# A minibinder against an SRPBCC domain protein

The target was an SRPBCC domain-containing protein from Bacteroidota, possibly a single domain of it. The site combined a proline-containing patch with neighbouring strands and several acidic side chains.

Target sequence: MKDSRHFIGAKTTKEEMYKAISEPQGLEGWWATSAKGDPEIGKTIALYFKDLTTLKFNYTTLIPYEKLELTCCEGPPQWQDTILTFELEEKEGQVFLTHTHSNIPSGDIESLTYFNTKWTVYLLSLKNFLETGKGTPYPTELKLYHED

Starting binder, 94 residues: SAREKNGGFTAEERKQLRKYIRKEIKRHKDNPEEVQGLLNILQVVLMPRLSEAPFERLRNYKAKSPAAREAIQVILAVHGGEMSLAQLRALAAQ

Computed backbone of the complex, before any changes:
């Protein structure tokens, strides 16, 4: 299995970053077109990417202001059973986020490459959302390539 | 070859597979579970670069909707050569 790992820092609070990554309204600010769910262990969140896909995750770890883990329970085949881990650390006037997308099959280099690039785009969207109030959730994010 | 360039499908195969799945989405527009299932499968054919590992995952993927299960079988049949481009075009035109 392989991991995709990313790191950003934002001038915000742990509370504001945690809300942005865990709550539906927060996720709509930087990642999904819309979201619905309850941030509670054993509950699910559905992320809607209008006309593209729906991802559903179980909240598998929920440590307020410190750690969030989401396990994909429904989505495209490349997302099947993959895990998103978010770890927050406040240091010297900003909050750092370490994001790990794990349980990716080691032979799926193209999905790993795609996820690495897309997470850079969306985590910079998260940074902008937290620092300015305006992210670029789907479909407004910077596109990786042109489609027909 | 065109398959090597596109990671498992020719450009025409990708076009016809997308056409087929989008028609199935339109046919099931009043059934959200079918639409969501088909959209998730469409992601496989939208990727411009594929390894063989996504097709391994697709074989074991448990789609909840009948239309998504059928779409999976079509994708696998085209990938494996059991369905010709002519057969796929006919299917996509229905």
């Amino acid at each position: 299995m392989k991991d995709s790992r990313h790191f950003i820092g934002a001038k915000t609070t742990k509370e504001e970053m945690y809300k942005a990554i865990s709550e539906p309204q927060g996720l709509e600010g930087w990642w999904a077109t819309s979201a619905k769910g309850d941030p509670e262990i054993g509950k699910t969140i559905a992320l809607y990417f209008k006309d593209l896909t729906t991802l559903k995750f179980n909240y598998t770890t929920l440590i307020p202001y410190e750690k969030l883990e989401l396990t994909c329970c429904e989505g495209p085949p490349q997302w099947q059973d993959t895990i998103l881990t978010f770890e927050l650390e406040e240091k010297e006037g900003q909050v750092f986020l370490t994001h790990t997308h794990s349980n990716i099959p080691s032979g799926d280099i193209e999905s790993l490459t795609y996820f690495n690039t897309k997470w850079t785009v969306y985590l910079l969207s998260l940074k902008n959302f937290l620092e300015t109030g305006k992210g670029t959730p789907y479909p407004t994010e910077l596109k990786l390539y042109h489609e027909d | 070859s065109a398959r090597e360039k596109n990671g498992g499908f020719t450009a025409e195969e990708r076009k016809q597979l997308r056409k087929y799945i989008r028609k199935e989405i339109k046919r099931h527009k009043d059934n959200p579970e079918e639409v969501q299932g088909l959209l998730n499968i469409l992601q496989v054919v939208l990727m411009p670069r594929l390894s063989e590992a996504p097709f391994e995952r697709l074989r074991n993927y448990k789609a909840k909707s009948p239309a998504a299960r059928e779409a999976i079988q079509v994708i696998l049949a085209v990938h494996g050569g059991e369905m010709s481009l002519a057969q796929l075009r006919a299917l996509a035109a229905q």

At the start, the binder's helices 3 and 4 met the target around G75, P76 and P77, while the loop between those helices reached target E110, Y114 and Y145. All structures and binding effects here are model predictions, and experiments might show otherwise. Each mutation was made on the working design, the best one up to that point, and compared with it.

## The connecting loop and its flanking helices

L50V left the ranking essentially unchanged and was not kept. Leucine in this binder loop only grazed target E110, and valine did the same. Nearby binder residues gained some packing, including A53 against target P105, without a net benefit.

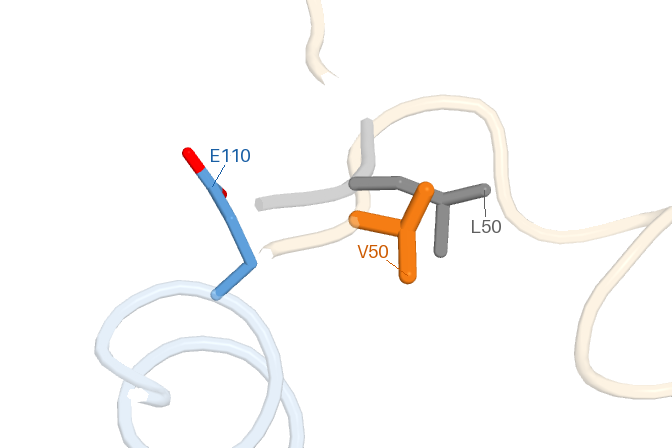
L50V beside target E110, with the old side chain in gray, the new one in orange and the target in blue. Only one of the repeated predictions is pictured each time, with dashes for its possible hydrogen bonds; only those that persist from model to model count as bonds in the text.

With L58F, predicted affinity fell. The leucine on helix 4 had rested against target P77, a natural nonpolar partner. The phenylalanine design could not be placed reliably on the target, so crowding by the larger ring is only a possible explanation.

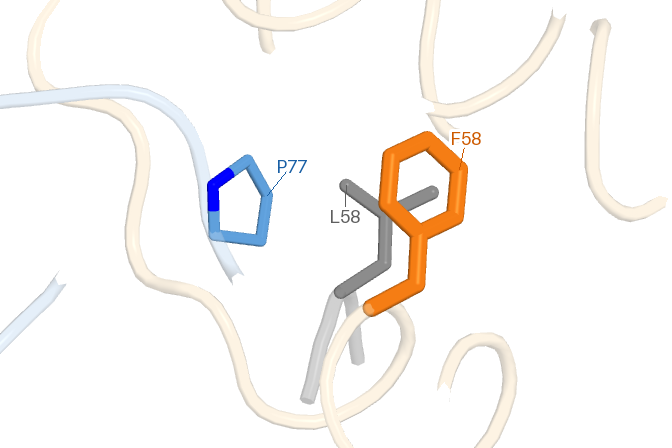
L58F with target P77.

L46Y, on helix 3, also ranked lower. Leucine had made only marginal contact with target Y145, and the tyrosine design gave no dependable binding geometry. So faint an original contact does not explain the loss.

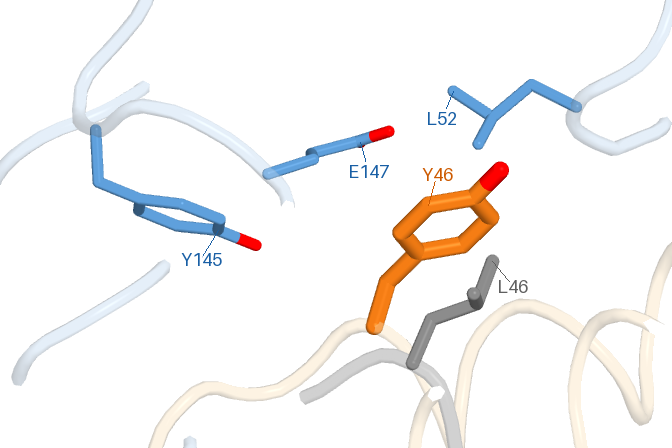
L46Y among target L52, Y145 and E147.

## Helix 3 near target D51, helix 4 near target P77

L39M made no appreciable difference to predicted affinity. On helix 3, leucine had just brushed target D51 and L52. The flexible methionine settled against both, and binder Q36 gained a hydrogen bond to target E74. The closer fit apparently offered little, and the mutation was not retained.

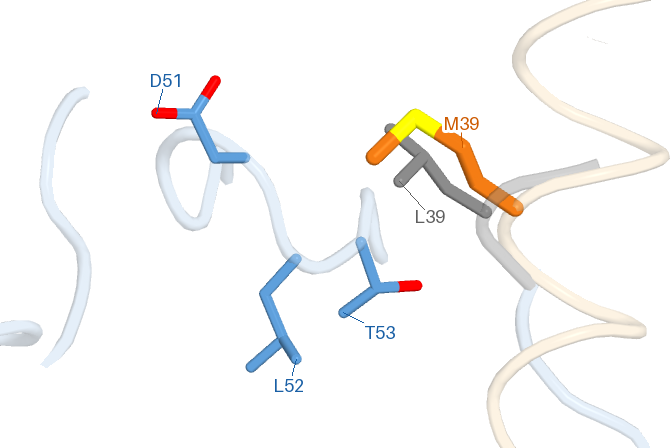
L39M beside target D51, L52 and T53.

The L39T design likewise ranked about level with the working design and was set aside. The shorter threonine lay against target T53. Binder Q36 gained packing with target E74, but binder N40 lost its hydrogen bond to target T53, and binder Y61 lost contact with target G75 and P77. These changes may have offset one another.

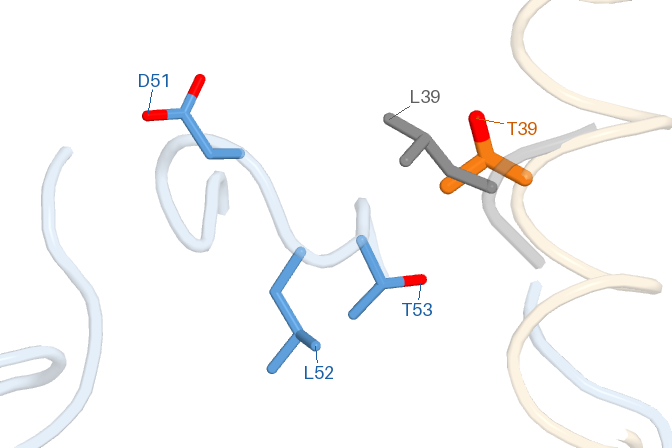
L39T with target D51, L52 and T53.

The modelled interaction got weaker with L58S. No reliable complex emerged, but a small, polar serine would be a poor substitute for the hydrocarbon surface that leucine had laid against target P77.

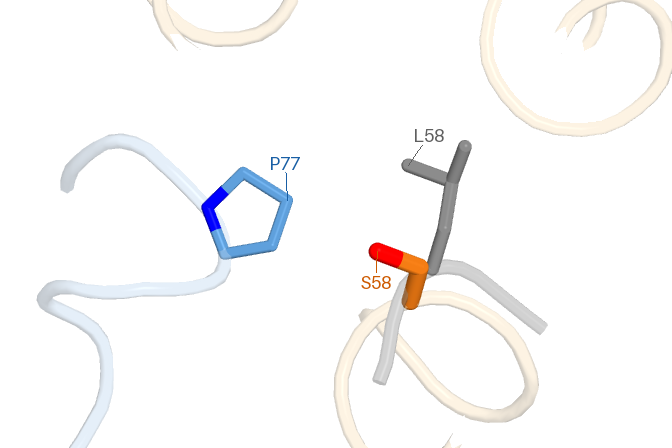
L58S next to target P77.

L39V had a negative predicted effect. Leucine's light contact with target D51 and L52 gave way to a design whose placement was uncertain. Valine's branching near the backbone is unfavorable in helices, but threonine shares that shape and had been tolerated, so the cause remained unclear.

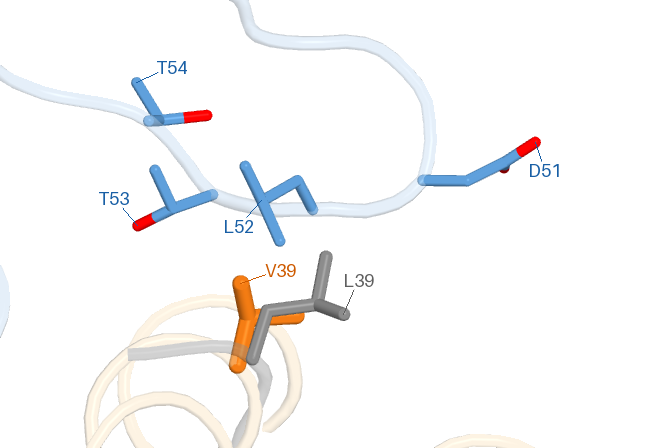
L39V alongside target D51, L52, T53 and T54.

Predicted affinity decreased with L58Y. Tyrosine still met target P77, and binder M47 gained contact with target Q78, while binder A53 lost its packing against target D108. Since both aromatic replacements and serine ranked lower, position 58 seemed to suit leucine's particular size and aliphatic shape.

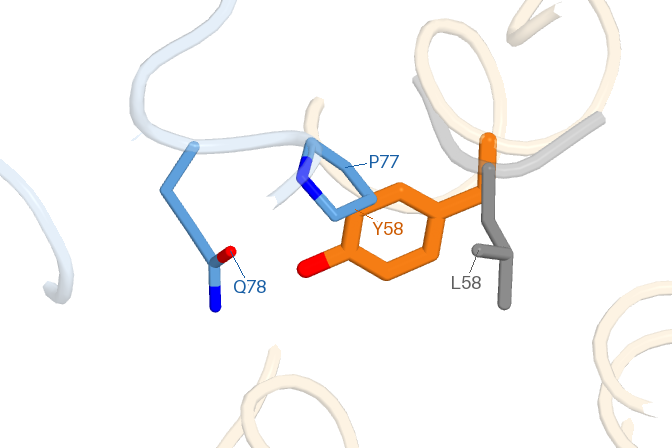
L58Y with target P77 and Q78.

R57D, on helix 4, weakened the modelled interaction. Arginine had hydrogen-bonded to the target backbone at P77, Q78 and Q80 and had lain against target Q78 and P105. The aspartate design yielded no trustworthy structure. Its short, negative side chain cannot donate those bonds, which probably contributed to the loss.

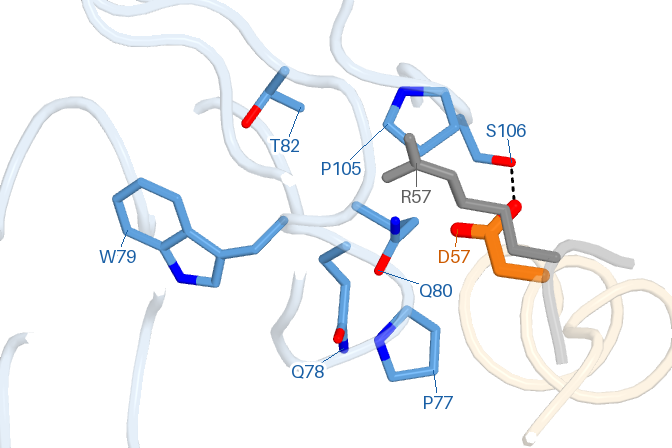
R57D amid target P77, Q78, W79, Q80, T82, P105 and S106.

## The polar residues around the prolines

N40I was neutral in its predicted effect and was not adopted. On helix 3, isoleucine kept asparagine's packing against target G75 and P76 and added target E74, but gave up the hydrogen bond to target T53. Elsewhere, binder Q43 and Y61 lost hydrogen bonds to the target backbone, while gains included a salt bridge from binder R14 to target D148. The trade appeared roughly even.

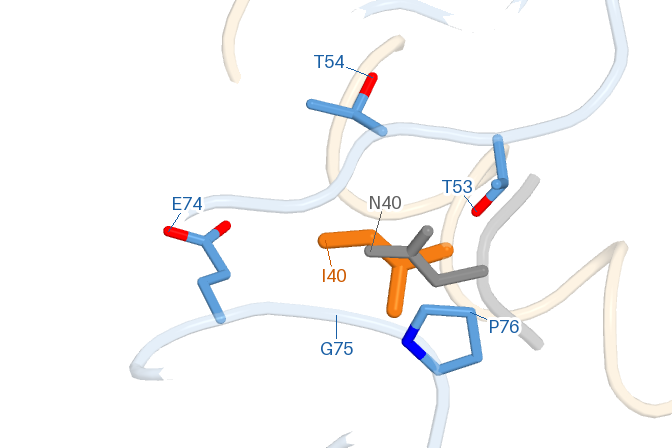
N40I with target T53, T54, E74, G75 and P76.

P54H left predicted affinity about where it was, so the starting sequence remained the working design. Proline on helix 4 had leaned on target D108, whereas histidine hydrogen-bonded to target S111. Binder A53 reached target G107, and the bridge from binder R14 to target D148 appeared again. New polar contacts often add little because they replace interactions with water, as may have happened here.

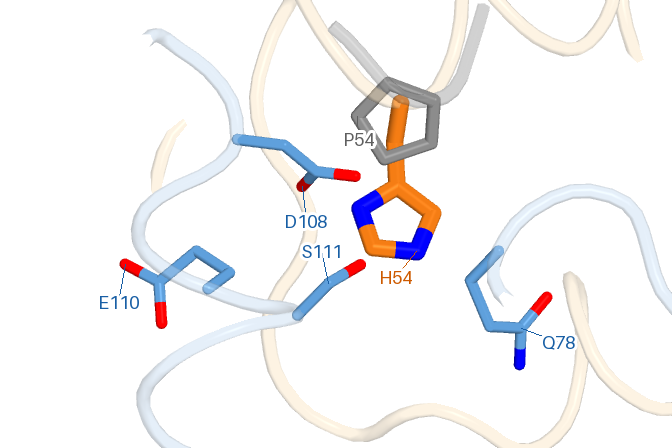
P54H among target Q78, D108, E110 and S111.

Predicted affinity rose with L39R, which became the working design. Where leucine had scarcely reached target D51, arginine packed against it, formed a salt bridge with its carboxylate and hydrogen-bonded to its backbone. Methionine had also packed there without benefit, suggesting that positive charge and hydrogen bonding made the difference.

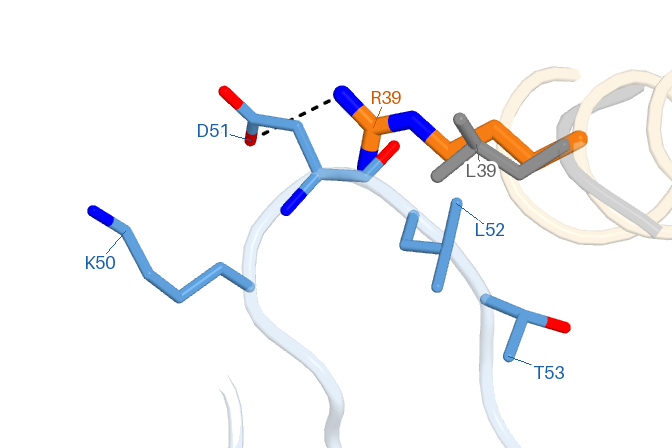
L39R beside target K50, D51, L52 and T53.

## The helical faces over target P77 and Q78

Adding I41W to the design carrying R39 lowered its rank. Isoleucine on helix 3 had contacted target P77, and tryptophan did too. However, binder Y61 lost its contacts with target G75 and P77, and binder Q43 no longer packed against target T53. The bulky indole may have unsettled these neighbours, outweighing new packing between binder S51 and target D108.

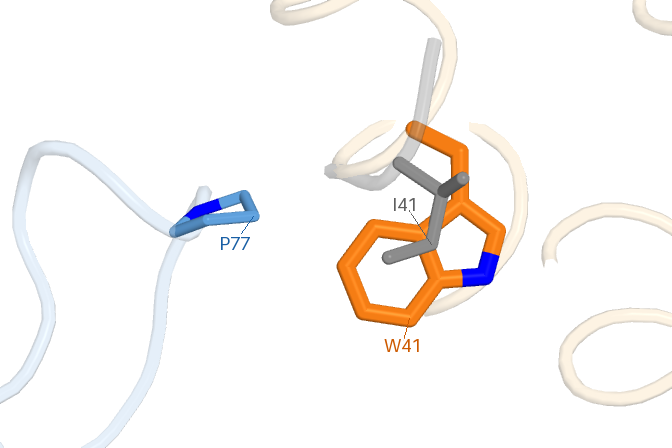
I41W with target P77.

P54M produced a large increase in predicted affinity and joined L39R in the working design. Methionine exchanged proline's contact with target D108 for packing against target Q78. Binder Q43 gained a hydrogen bond from its backbone to target Q78, and binder S51 packed against target D108 and bonded to the backbone of target I109. Binder R57 gave up its packing with target P77 and its bond to the backbone of target Q80.

Removing proline may have relaxed the start of helix 4, but histidine had removed it too, without a gain, albeit before R39 was present. The fit of a long, flexible, nonpolar side chain against target Q78 therefore seemed the likelier explanation.

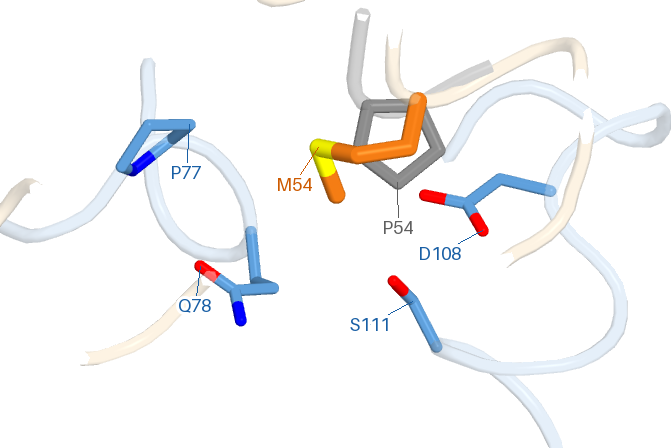
P54M among target P77, Q78, D108 and S111.

V44N, on helix 3, ranked lower than this new working design. Asparagine preserved valine's contact with target P77 and added a hydrogen bond to target Q78. Its binder neighbour Q43, however, lost hydrogen bonds with target L52 and Q78, along with packing against target T53. The new polar contact apparently did not repay that disruption.

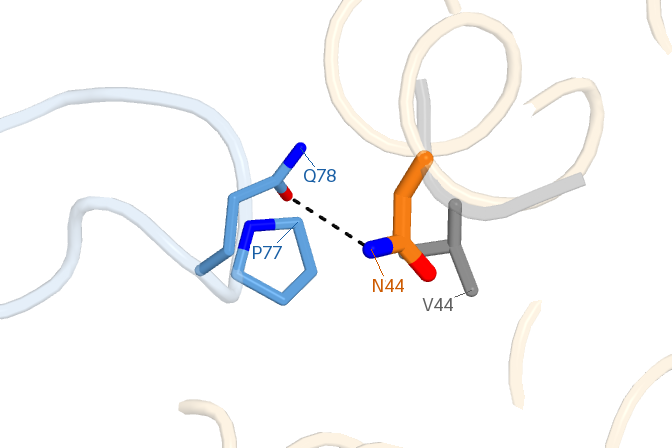
V44N beside target P77 and Q78.

With V44H, the modelled interaction became much weaker. Histidine also stayed against target P77, but binder Q43 again lost its T53 packing and its bond to Q78 on the target, and binder S51 lost packing with target D108. Both replacements suggested that this spot suits a compact, nonpolar residue, with histidine's bulk perhaps explaining the greater penalty.

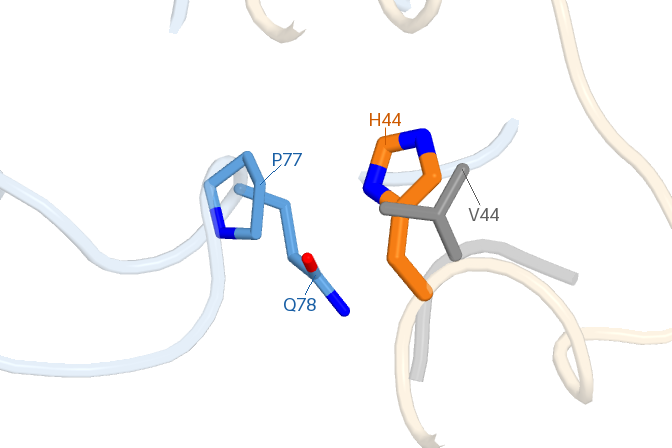
V44H beside target P77 and Q78.

## The interface as a whole

The best design overall was L39R+P54M, which ranked far higher than the start and had a confidently predicted interface.

Final binder sequence: SAREKNGGFTAEERKQLRKYIRKEIKRHKDNPEEVQGLRNILQVVLMPRLSEAMFERLRNYKAKSPAAREAIQVILAVHGGEMSLAQLRALAAQ

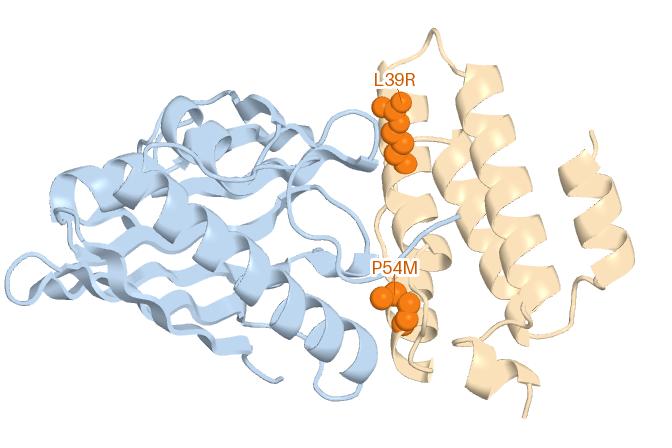
The final complex, with the target in pale blue, the binder in pale orange and the L39R+P54M side chains as orange spheres.

The predictions favored a binder that covered target P77 with modest aliphatic side chains, here I41, V44 and L58, and laid a flexible methionine from position 54 against target Q78. Around that centre, they favored long, positive hydrogen-bond donors: binder R39 at target D51, and binder R57 at the backbone of target P77 and Q78, with a salt bridge to target D108. Binder N40, Q43, S51 and Y61 supplied further hydrogen bonds, while binder R49 and K64 paired with target E110 and E74, respectively.

The predictions disfavored aromatic or polar replacements for the aliphatic residues over target P77, as well as aspartate at binder position 57, tyrosine at 46 and valine at 39. An added contact alone was often not enough, and the favored mutations made theirs while leaving the interactions of binder Q43 and Y61 intact.